Student: The target is a secreted bacterial protein, with this sequence: MEMKVEHRTGSNLALEETELPMEQEGQSAKGAAAQDLNLSPAAFTTYYTWTANGVHPSVNFANANVKANSRVFLNISEYGATAQDRFIGAARMAVYNIAPYNGGFRAWVEISWGSPLKVRFDVFVDP

The starting minibinder is: QDDFTVTEKYLATQEFEGGYADIYLMTVERKGKTNRNIKLSIYKDGKRPTYTHSSNKIESVEEAKLFAEAIAEFM

Predicted structure:
Amino acid sequence: MEMKVEHRTGSNLALEETELPMEQEGQSAKGAAAQDLNLSPAAFTTYYTWTANGVHPSVNFANANVKANSRVFLNISEYGATAQDRFIGAARMAVYNIAPYNGGFRAWVEISWGSPLKVRFDVFVDP
Amino acid sequence: QDDFTVTEKYLATQEFEGGYADIYLMTVERKGKTNRNIKLSIYKDGKRPTYTHSSNKIESVEEAKLFAEAIAEFM
Repeated sequence: MEMKVEHRTGSNLALEETELPMEQEGQSAKGAAAQDLNLSPAAFTTYYTWTANGVHPSVNFANANVKANSRVFLNISEYGATAQDRFIGAARMAVYNIAPYNGGFRAWVEISWGSPLKVRFDVFVDP
Repeated sequence: QDDFTVTEKYLATQEFEGGYADIYLMTVERKGKTNRNIKLSIYKDGKRPTYTHSSNKIESVEEAKLFAEAIAEFM
């Protein structure tokens, strides 16, 4: 129970990288919990939206405030009528790797559905 | 088709107001290459799991717990 191993065969493999723009300017993440993390004063959250499905070994999230040594946490959710209407559907969604660089980050993601879904990425960045 | 292996090792659970986060070390192997990330599985406000992943810059379980609390504040 301590360790789980899964062998996956990803469907709908994307052969090209897609670049996503931010949906809003970064919102400061300075808060009470941040004092124990020694977070940068410039720590922030933002989000991205996308309509897609399949395995994407590299999605490029452009953001001038991200550096190669930034700490990045990325979430993926399905959303409904608006990007504010996030819900848990039947599709498996996963983030498998995140690679920050000076000017953004790339992530390997999977949306396990036979057709495109509306997904929202929420990101927390400590530059 | 794209074949890969995902290993998730449970590390800890961090409780906070309105929910909790399960913390895993996620190791993924694809095409002979291996990467490791901290995976946070955050349950907040009675909703099903929301997954958050980090780059390989997180150095300890205690650091991961603090990030889980900070991130949950903004979810």

Tutor: All the structures and effects we discuss come from a prediction model, not from measurement, so real binding may differ.

Student: The first round changes the binder's valine 6 to alanine and tyrosine 10 to aspartate. What happens?

Tutor: The pair is predicted to be harmful. Both sit in the binder's first strand, which pairs with a target strand. Ala6 still touches target Tyr96, but the backbone hydrogen bonds from position 6 to target Glu6 and position 10 to target Glu2 disappear, suggesting looser pairing.

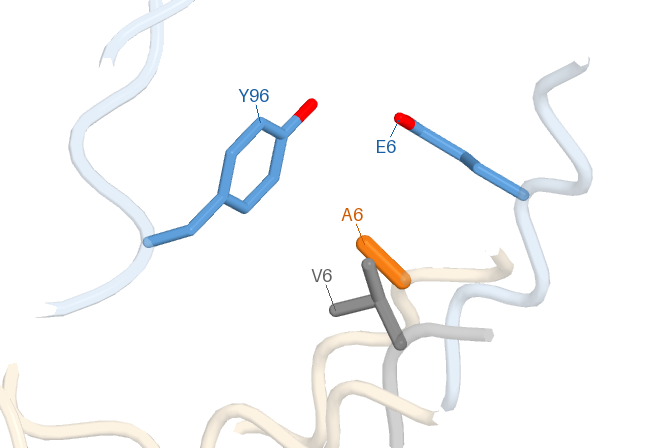
Valine 6 to alanine near target Glu6 and Tyr96, with the old side chain gray, the new one orange and target residues blue. The close-ups each come from a single predicted structure, whose polar contacts are dashed; a bond that most other predictions lack is treated as absent in the text.

Student: What about phenylalanine 4 to glutamine, with leucine 40 to valine?

Tutor: The calculation strongly disfavors them and finds no reliable binding arrangement. Phe4, in the first strand, lies against target Arg8, Tyr96 and Trp108, while Leu40, in the third, meets target Phe73. Both substitutions remove hydrophobic surface, so either could be responsible.

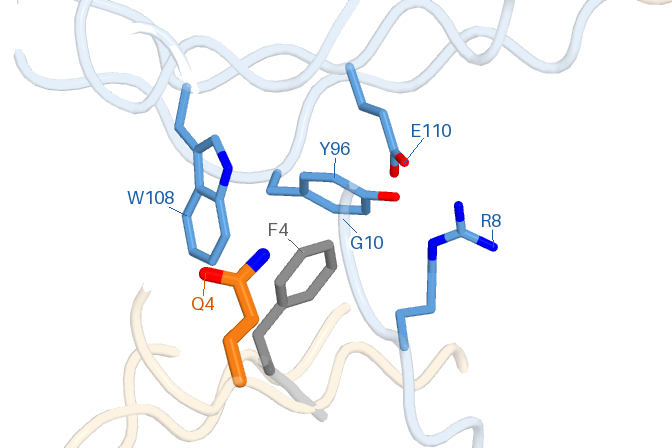
Phenylalanine 4 to glutamine, overlaid on the earlier pose, near target Arg8, Tyr96 and Trp108.

Student: And phenylalanine 4 to proline alone?

Tutor: That is predicted to be highly damaging. Proline still touches target Tyr96 and Trp108, but the backbone hydrogen bond to target Arg8 goes, the binder shifts, and its Asp2 and Asp3 lose their hydrogen bonds. Proline lacks a backbone NH, which probably disrupts strand pairing.

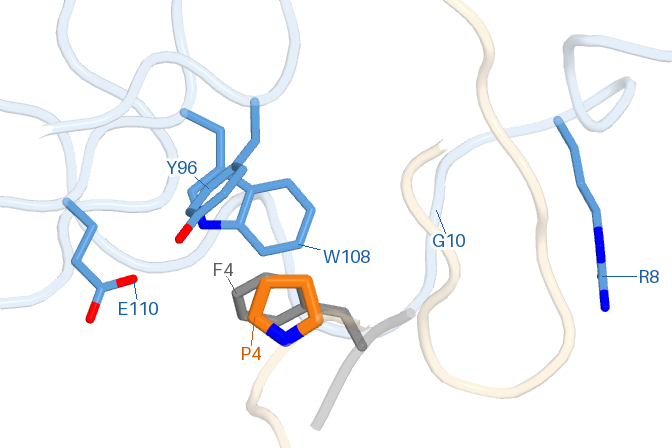
Phenylalanine 4 to proline near target Arg8, Tyr96 and Trp108.

Student: Next come isoleucine 58 to leucine and phenylalanine 67 to isoleucine.

Tutor: Together they are computed to be unfavorable. Loop position 58 keeps touching target Phe73. On the binder's helix, Phe67 spans target Leu37, Leu39, Arg71, Phe73 and Phe124, whereas isoleucine reaches only Leu37 and Phe73. That reduced coverage is the likelier cause.

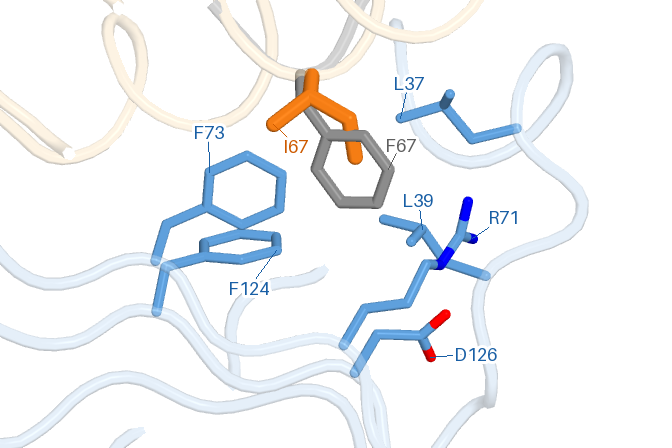
Phenylalanine 67 to isoleucine among target Leu37, Leu39, Arg71, Phe73 and Phe124.

Student: How do aspartate 2 to leucine and tyrosine 51 to leucine fare?

Tutor: They are predicted to be very deleterious. Leu51, in the fourth strand, retains the backbone hydrogen bond to target Asn75. Position 2, however, gives up its pairing with target Gly10 and contact with target Leu13, meeting target Arg8 instead. Hydrogen bonds further along the first strand also vanish.

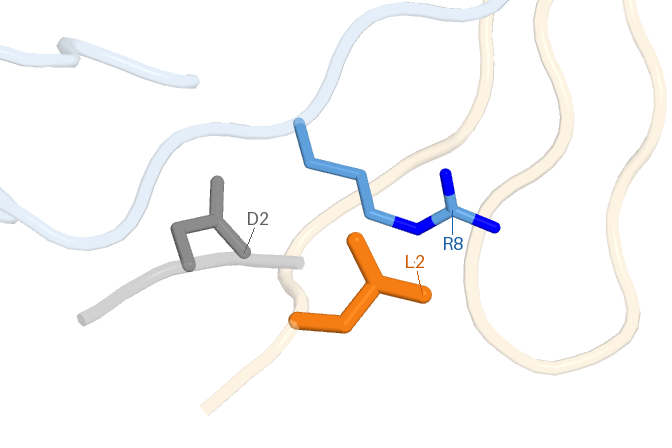
Aspartate 2 to leucine near target Arg8, with the old binder overlaid on the new pose.

Student: What of tyrosine 51 to tryptophan and phenylalanine 74 to threonine?

Tutor: This pair is predicted to be helpful, and both enter the running best. Trp51 only grazes target Leu74 and Asn75, without the earlier hydrogen bond. Thr74, near the helix's end, keeps contact with target Ala29 and Thr45 and adds target Phe124. These modest differences don't clearly explain the gain.

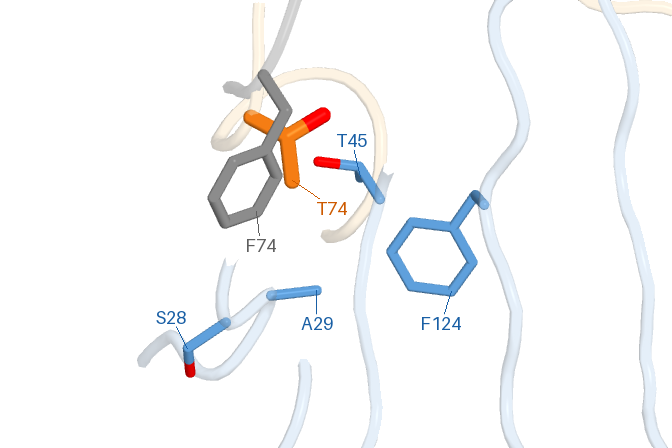
Phenylalanine 74 to threonine near target Ala29, Thr45 and Phe124.

Student: Now glutamate 8 to leucine and glutamate 69 to arginine?

Tutor: They are predicted to be neutral, so the running best stands. Leu8 keeps the backbone pairing with target Lys4 but loses the salt bridge to it. On the helix, Arg69 forms a salt bridge with target Asp36, where glutamate hardly met the target. The effects may cancel, or both be small.

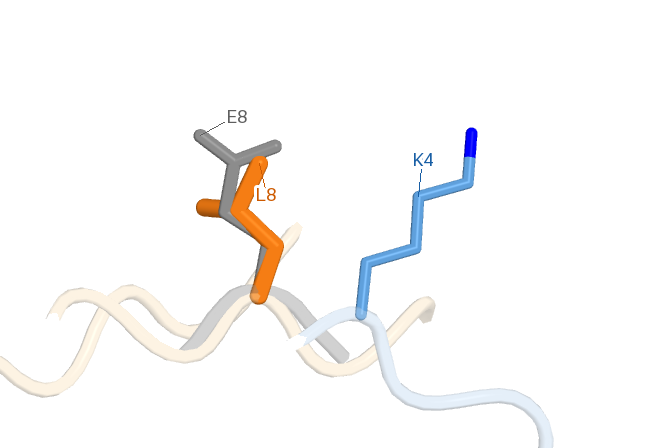
Glutamate 8 to leucine beside target Lys4.

Student: Suppose leucine 66 goes to valine and phenylalanine 67 to valine.

Tutor: The result is computed to be strongly unfavorable. Val66 keeps target Leu37 but loses target Asp36, and of the broad patch under Phe67, Val67 touches only target Phe73. Valine is probably too short here, and it also suits helices poorly.

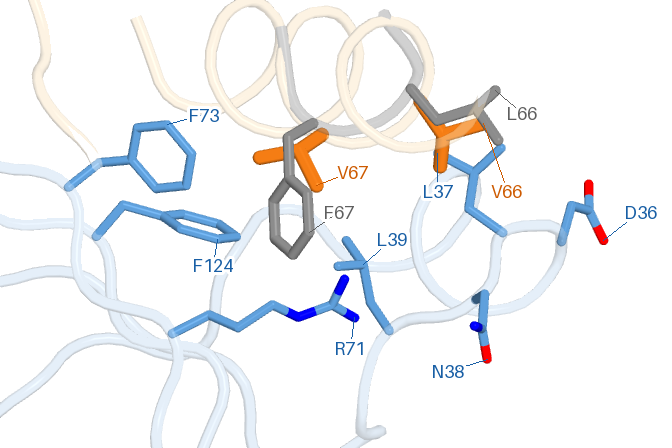
Leucine 66 to valine and phenylalanine 67 to valine near target Asp36, Leu37, Phe73 and Phe124.

Student: And glutamine 1 to glutamate with alanine 70 to leucine?

Tutor: Those are predicted to be tolerated, but bring no gain and are dropped. Position 1 still touches target Thr9. Leu70, on the helix, keeps target Phe124 and trades target Ala34 for Gly31, Leu37 and Leu39. Meanwhile, contacts around the binder's fourth strand rearrange.

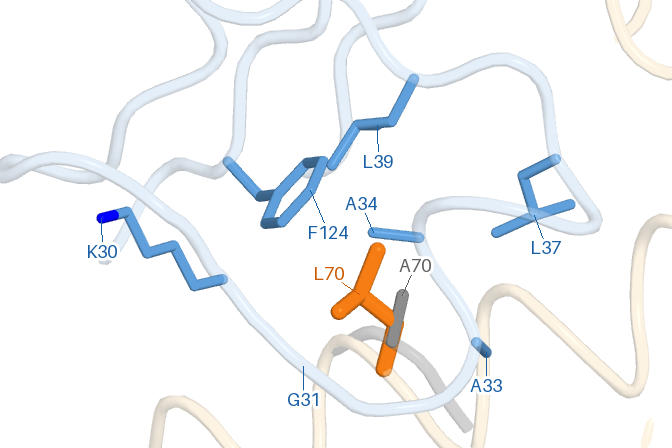
Alanine 70 to leucine near target Gly31, Ala34, Leu37, Leu39 and Phe124.

Student: What does phenylalanine 67 to lysine do by itself?

Tutor: It is predicted to be severely harmful, leaving no dependable model of the complex. A flexible, positive side chain replaces the ring among the target's leucines and phenylalanines, close to target Arg71. Lost packing and a poorly accommodated charge are plausible reasons.

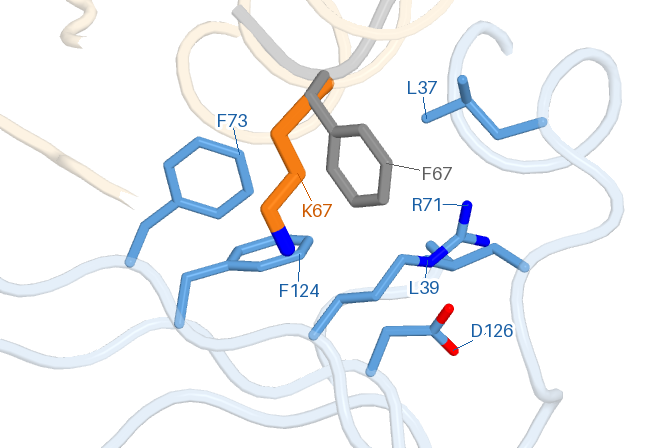
Phenylalanine 67 to lysine, overlaid on the earlier pose, near target Leu37, Arg71, Phe73 and Phe124.

Student: How about glutamate 8 to aspartate?

Tutor: This one is predicted to be harmless, and the running best stays. The shorter acid loses the salt bridge to target Lys4 while backbone pairing holds. As with leucine here, the salt bridge seems dispensable.

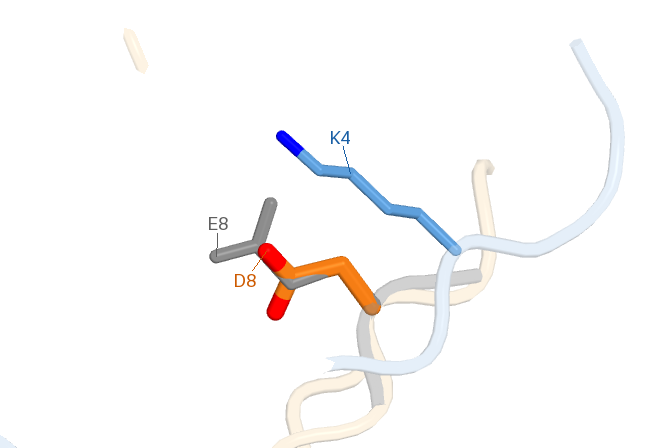
Glutamate 8 to aspartate beside target Lys4.

Student: Then methionine 26 to leucine and isoleucine 58 to valine?

Tutor: The calculation neither favors nor disfavors them, and neither is kept. Position 26, in the second strand, still rests against target Tyr96, and position 58 against target Phe73. Similar hydrophobic side chains apparently serve equally well.

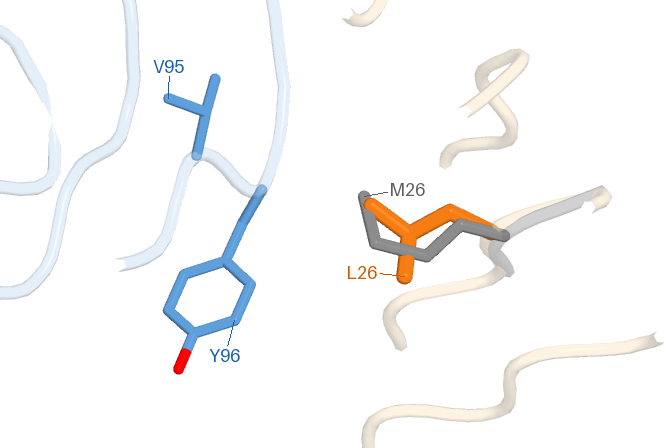
Methionine 26 to leucine near target Val95 and Tyr96.

Student: What comes of histidine 53 to alanine and phenylalanine 67 to tyrosine?

Tutor: They are predicted to be beneficial and join the running best. Tyr67 preserves the ring's packing and adds a hydrogen bond to target Asp126, as its hydroxyl allows. In the fourth strand, Ala53 touches target Phe73, giving up histidine's hydrogen bond to target Val95 and packing with Val95 and Ile98. The tyrosine is an appealing explanation, but this round cannot separate the two.

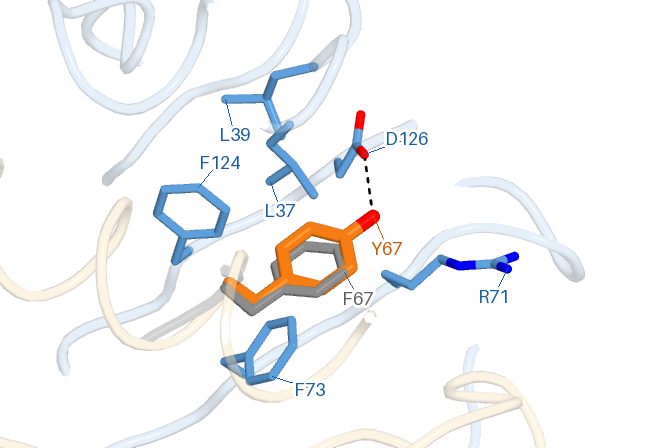
Phenylalanine 67 to tyrosine near target Leu37, Arg71, Phe73, Phe124 and Asp126.

Student: And proline 49 to glutamate?

Tutor: It is favored by the calculation and carried forward. Proline, in the fourth strand, merely brushes target Asn75. Glutamate packs against that residue and forms a salt bridge with target Arg86, while binder Trp51 gains contact with target Phe124. Complementary charge probably helps, and removing proline may also suit the strand.

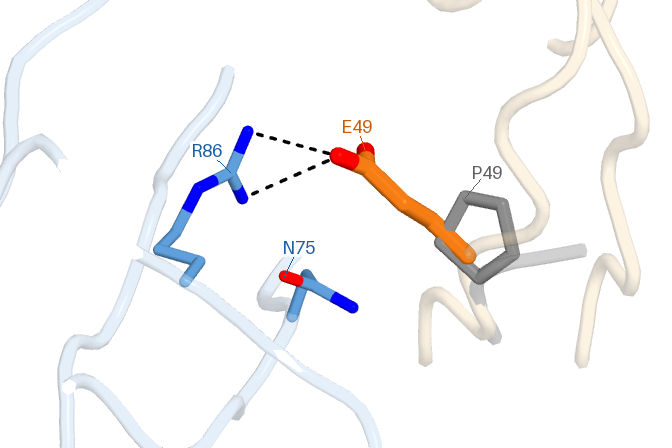
Proline 49 to glutamate near target Asn75 and Arg86.

Student: What if aspartate 2 goes to leucine on its own?

Tutor: That is predicted to be very damaging, with no trustworthy placement of the binder. Asp2 pairs with target Gly10 and touches target Leu13. Leucine could in principle do both, so the contacts don't explain it, but this substitution may well account for the earlier loss alongside Leu51.

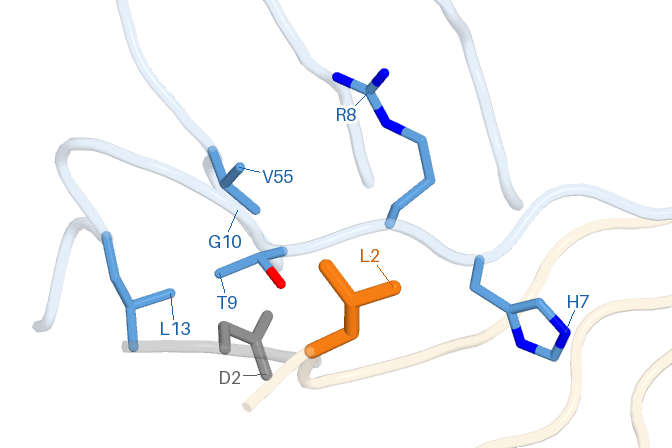
Aspartate 2 to leucine, overlaid on the earlier pose, near target Arg8, Gly10 and Leu13.

Student: Consider glutamate 49 to glutamine with tryptophan 51 to serine.

Tutor: The combination is predicted to be deleterious. Uncharged Gln49 still touches target Asn75 but loses the salt bridge to target Arg86. Trp51 by now covers target Phe73, Leu74, Asn75, Asp122, Val123 and Phe124, of which serine retains only Phe73. Either loss could matter.

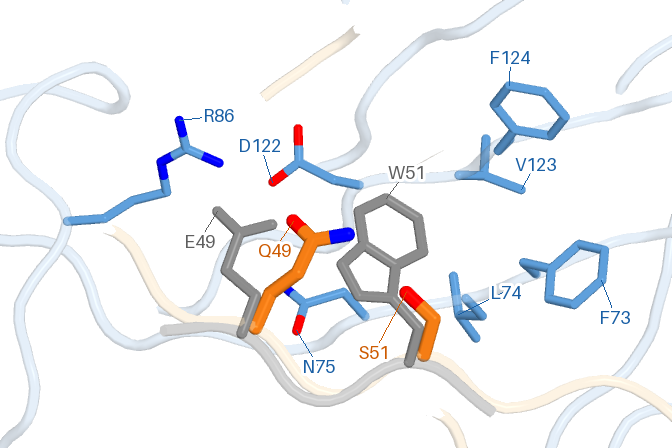
Glutamate 49 to glutamine and tryptophan 51 to serine near target Phe73, Asn75, Arg86 and Phe124.

Student: What about phenylalanine 4 to glycine?

Tutor: It is heavily disfavored by the calculation, and no convincing complex emerges. Glycine offers no side chain to target Arg8, Tyr96 and Trp108, and makes the strand more flexible. Like glutamine and proline, it lacks the aromatic ring this site appears to need.

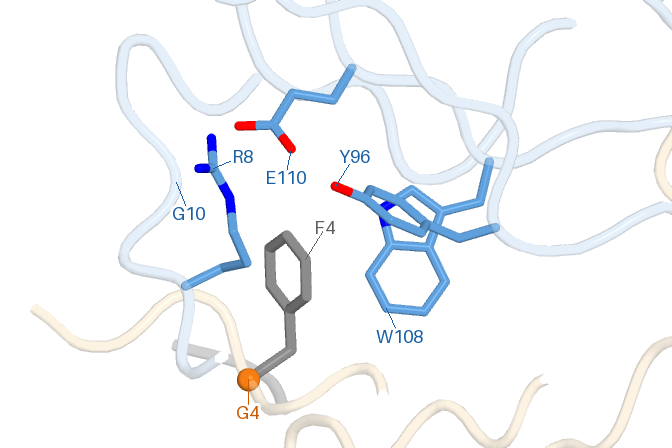
Phenylalanine 4 to glycine, overlaid on the earlier pose, near target Arg8, Tyr96 and Trp108.

Student: And lysine 57 to arginine with glutamate 69 to glutamine?

Tutor: These are predicted to be neutral and are not retained. In its loop, Arg57 reproduces lysine's packing against target Asn69 and Arg71 and its backbone hydrogen bond to the latter. Binder position 69 only skims target Ala32 either way.

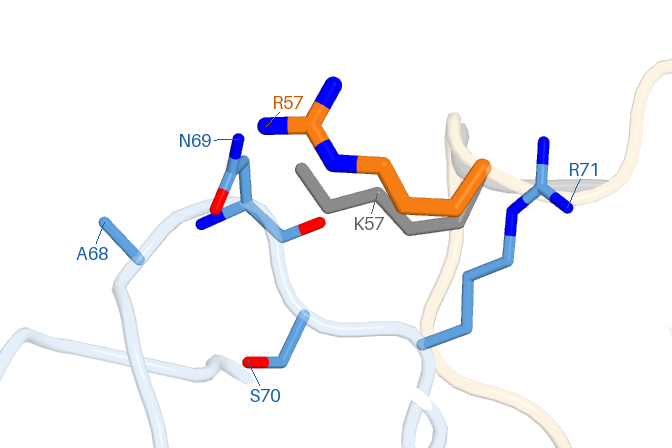
Lysine 57 to arginine near target Asn69 and Arg71.

Student: How do leucine 40 to phenylalanine and lysine 57 to methionine compare?

Tutor: They are predicted to be tolerated, leaving the running best unchanged. Phe40 meets target Phe73, as leucine does. Met57 keeps touching target Arg71, loses the hydrogen bond, and exchanges target Asn69 for Phe73. A positive charge seems unnecessary at 57.

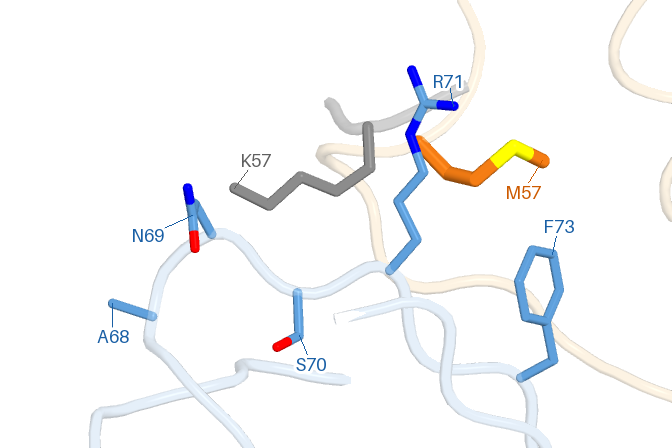
Lysine 57 to methionine near target Asn69, Arg71 and Phe73.

Student: Which design is best overall?

Tutor: The one carrying Glu49, Trp51, Ala53, Tyr67 and Thr74, which is predicted to bind far better than the start, with a confidently modelled interface: QDDFTVTEKYLATQEFEGGYADIYLMTVERKGKTNRNIKLSIYKDGKRETWTASSNKIESVEEAKLYAEAIAETM

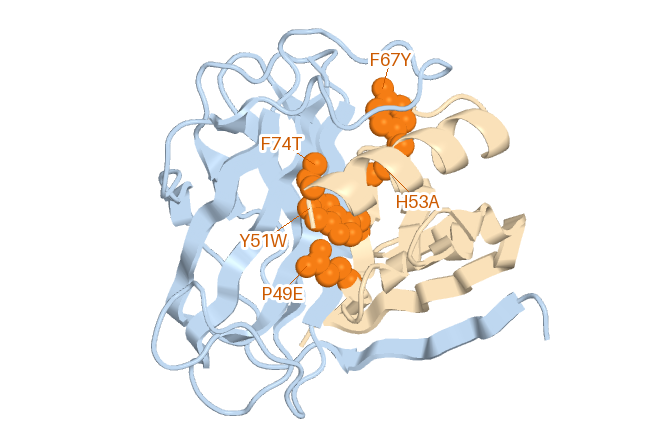
The whole final complex, with the target pale blue, the binder pale orange and side chains that differ from the start as orange spheres.

Student: So what does this target want from a binder?

Tutor: The predictions favor a first strand paired along target Glu2 to Gly10, with binder Asp2 retained and Phe4 against target Tyr96 and Trp108. They also favor an aromatic ring at binder position 67, covering the patch around target Phe73 and Phe124, where tyrosine can also reach target Asp126. The fourth strand does best with an acid at 49 facing target Arg86 and bulky tryptophan at 51, though Trp51, Ala53, Tyr67 and Thr74 each arrive with another substitution, so their individual value is uncertain.

Binder positions 8, 57 and 69 look permissive, and 26, 40 and 58 accept some hydrophobic alternatives. The calculations argue against leucine at 2, proline or glycine at 4, a smaller or charged side chain at 67, and substitutions that loosen the first strand's pairing.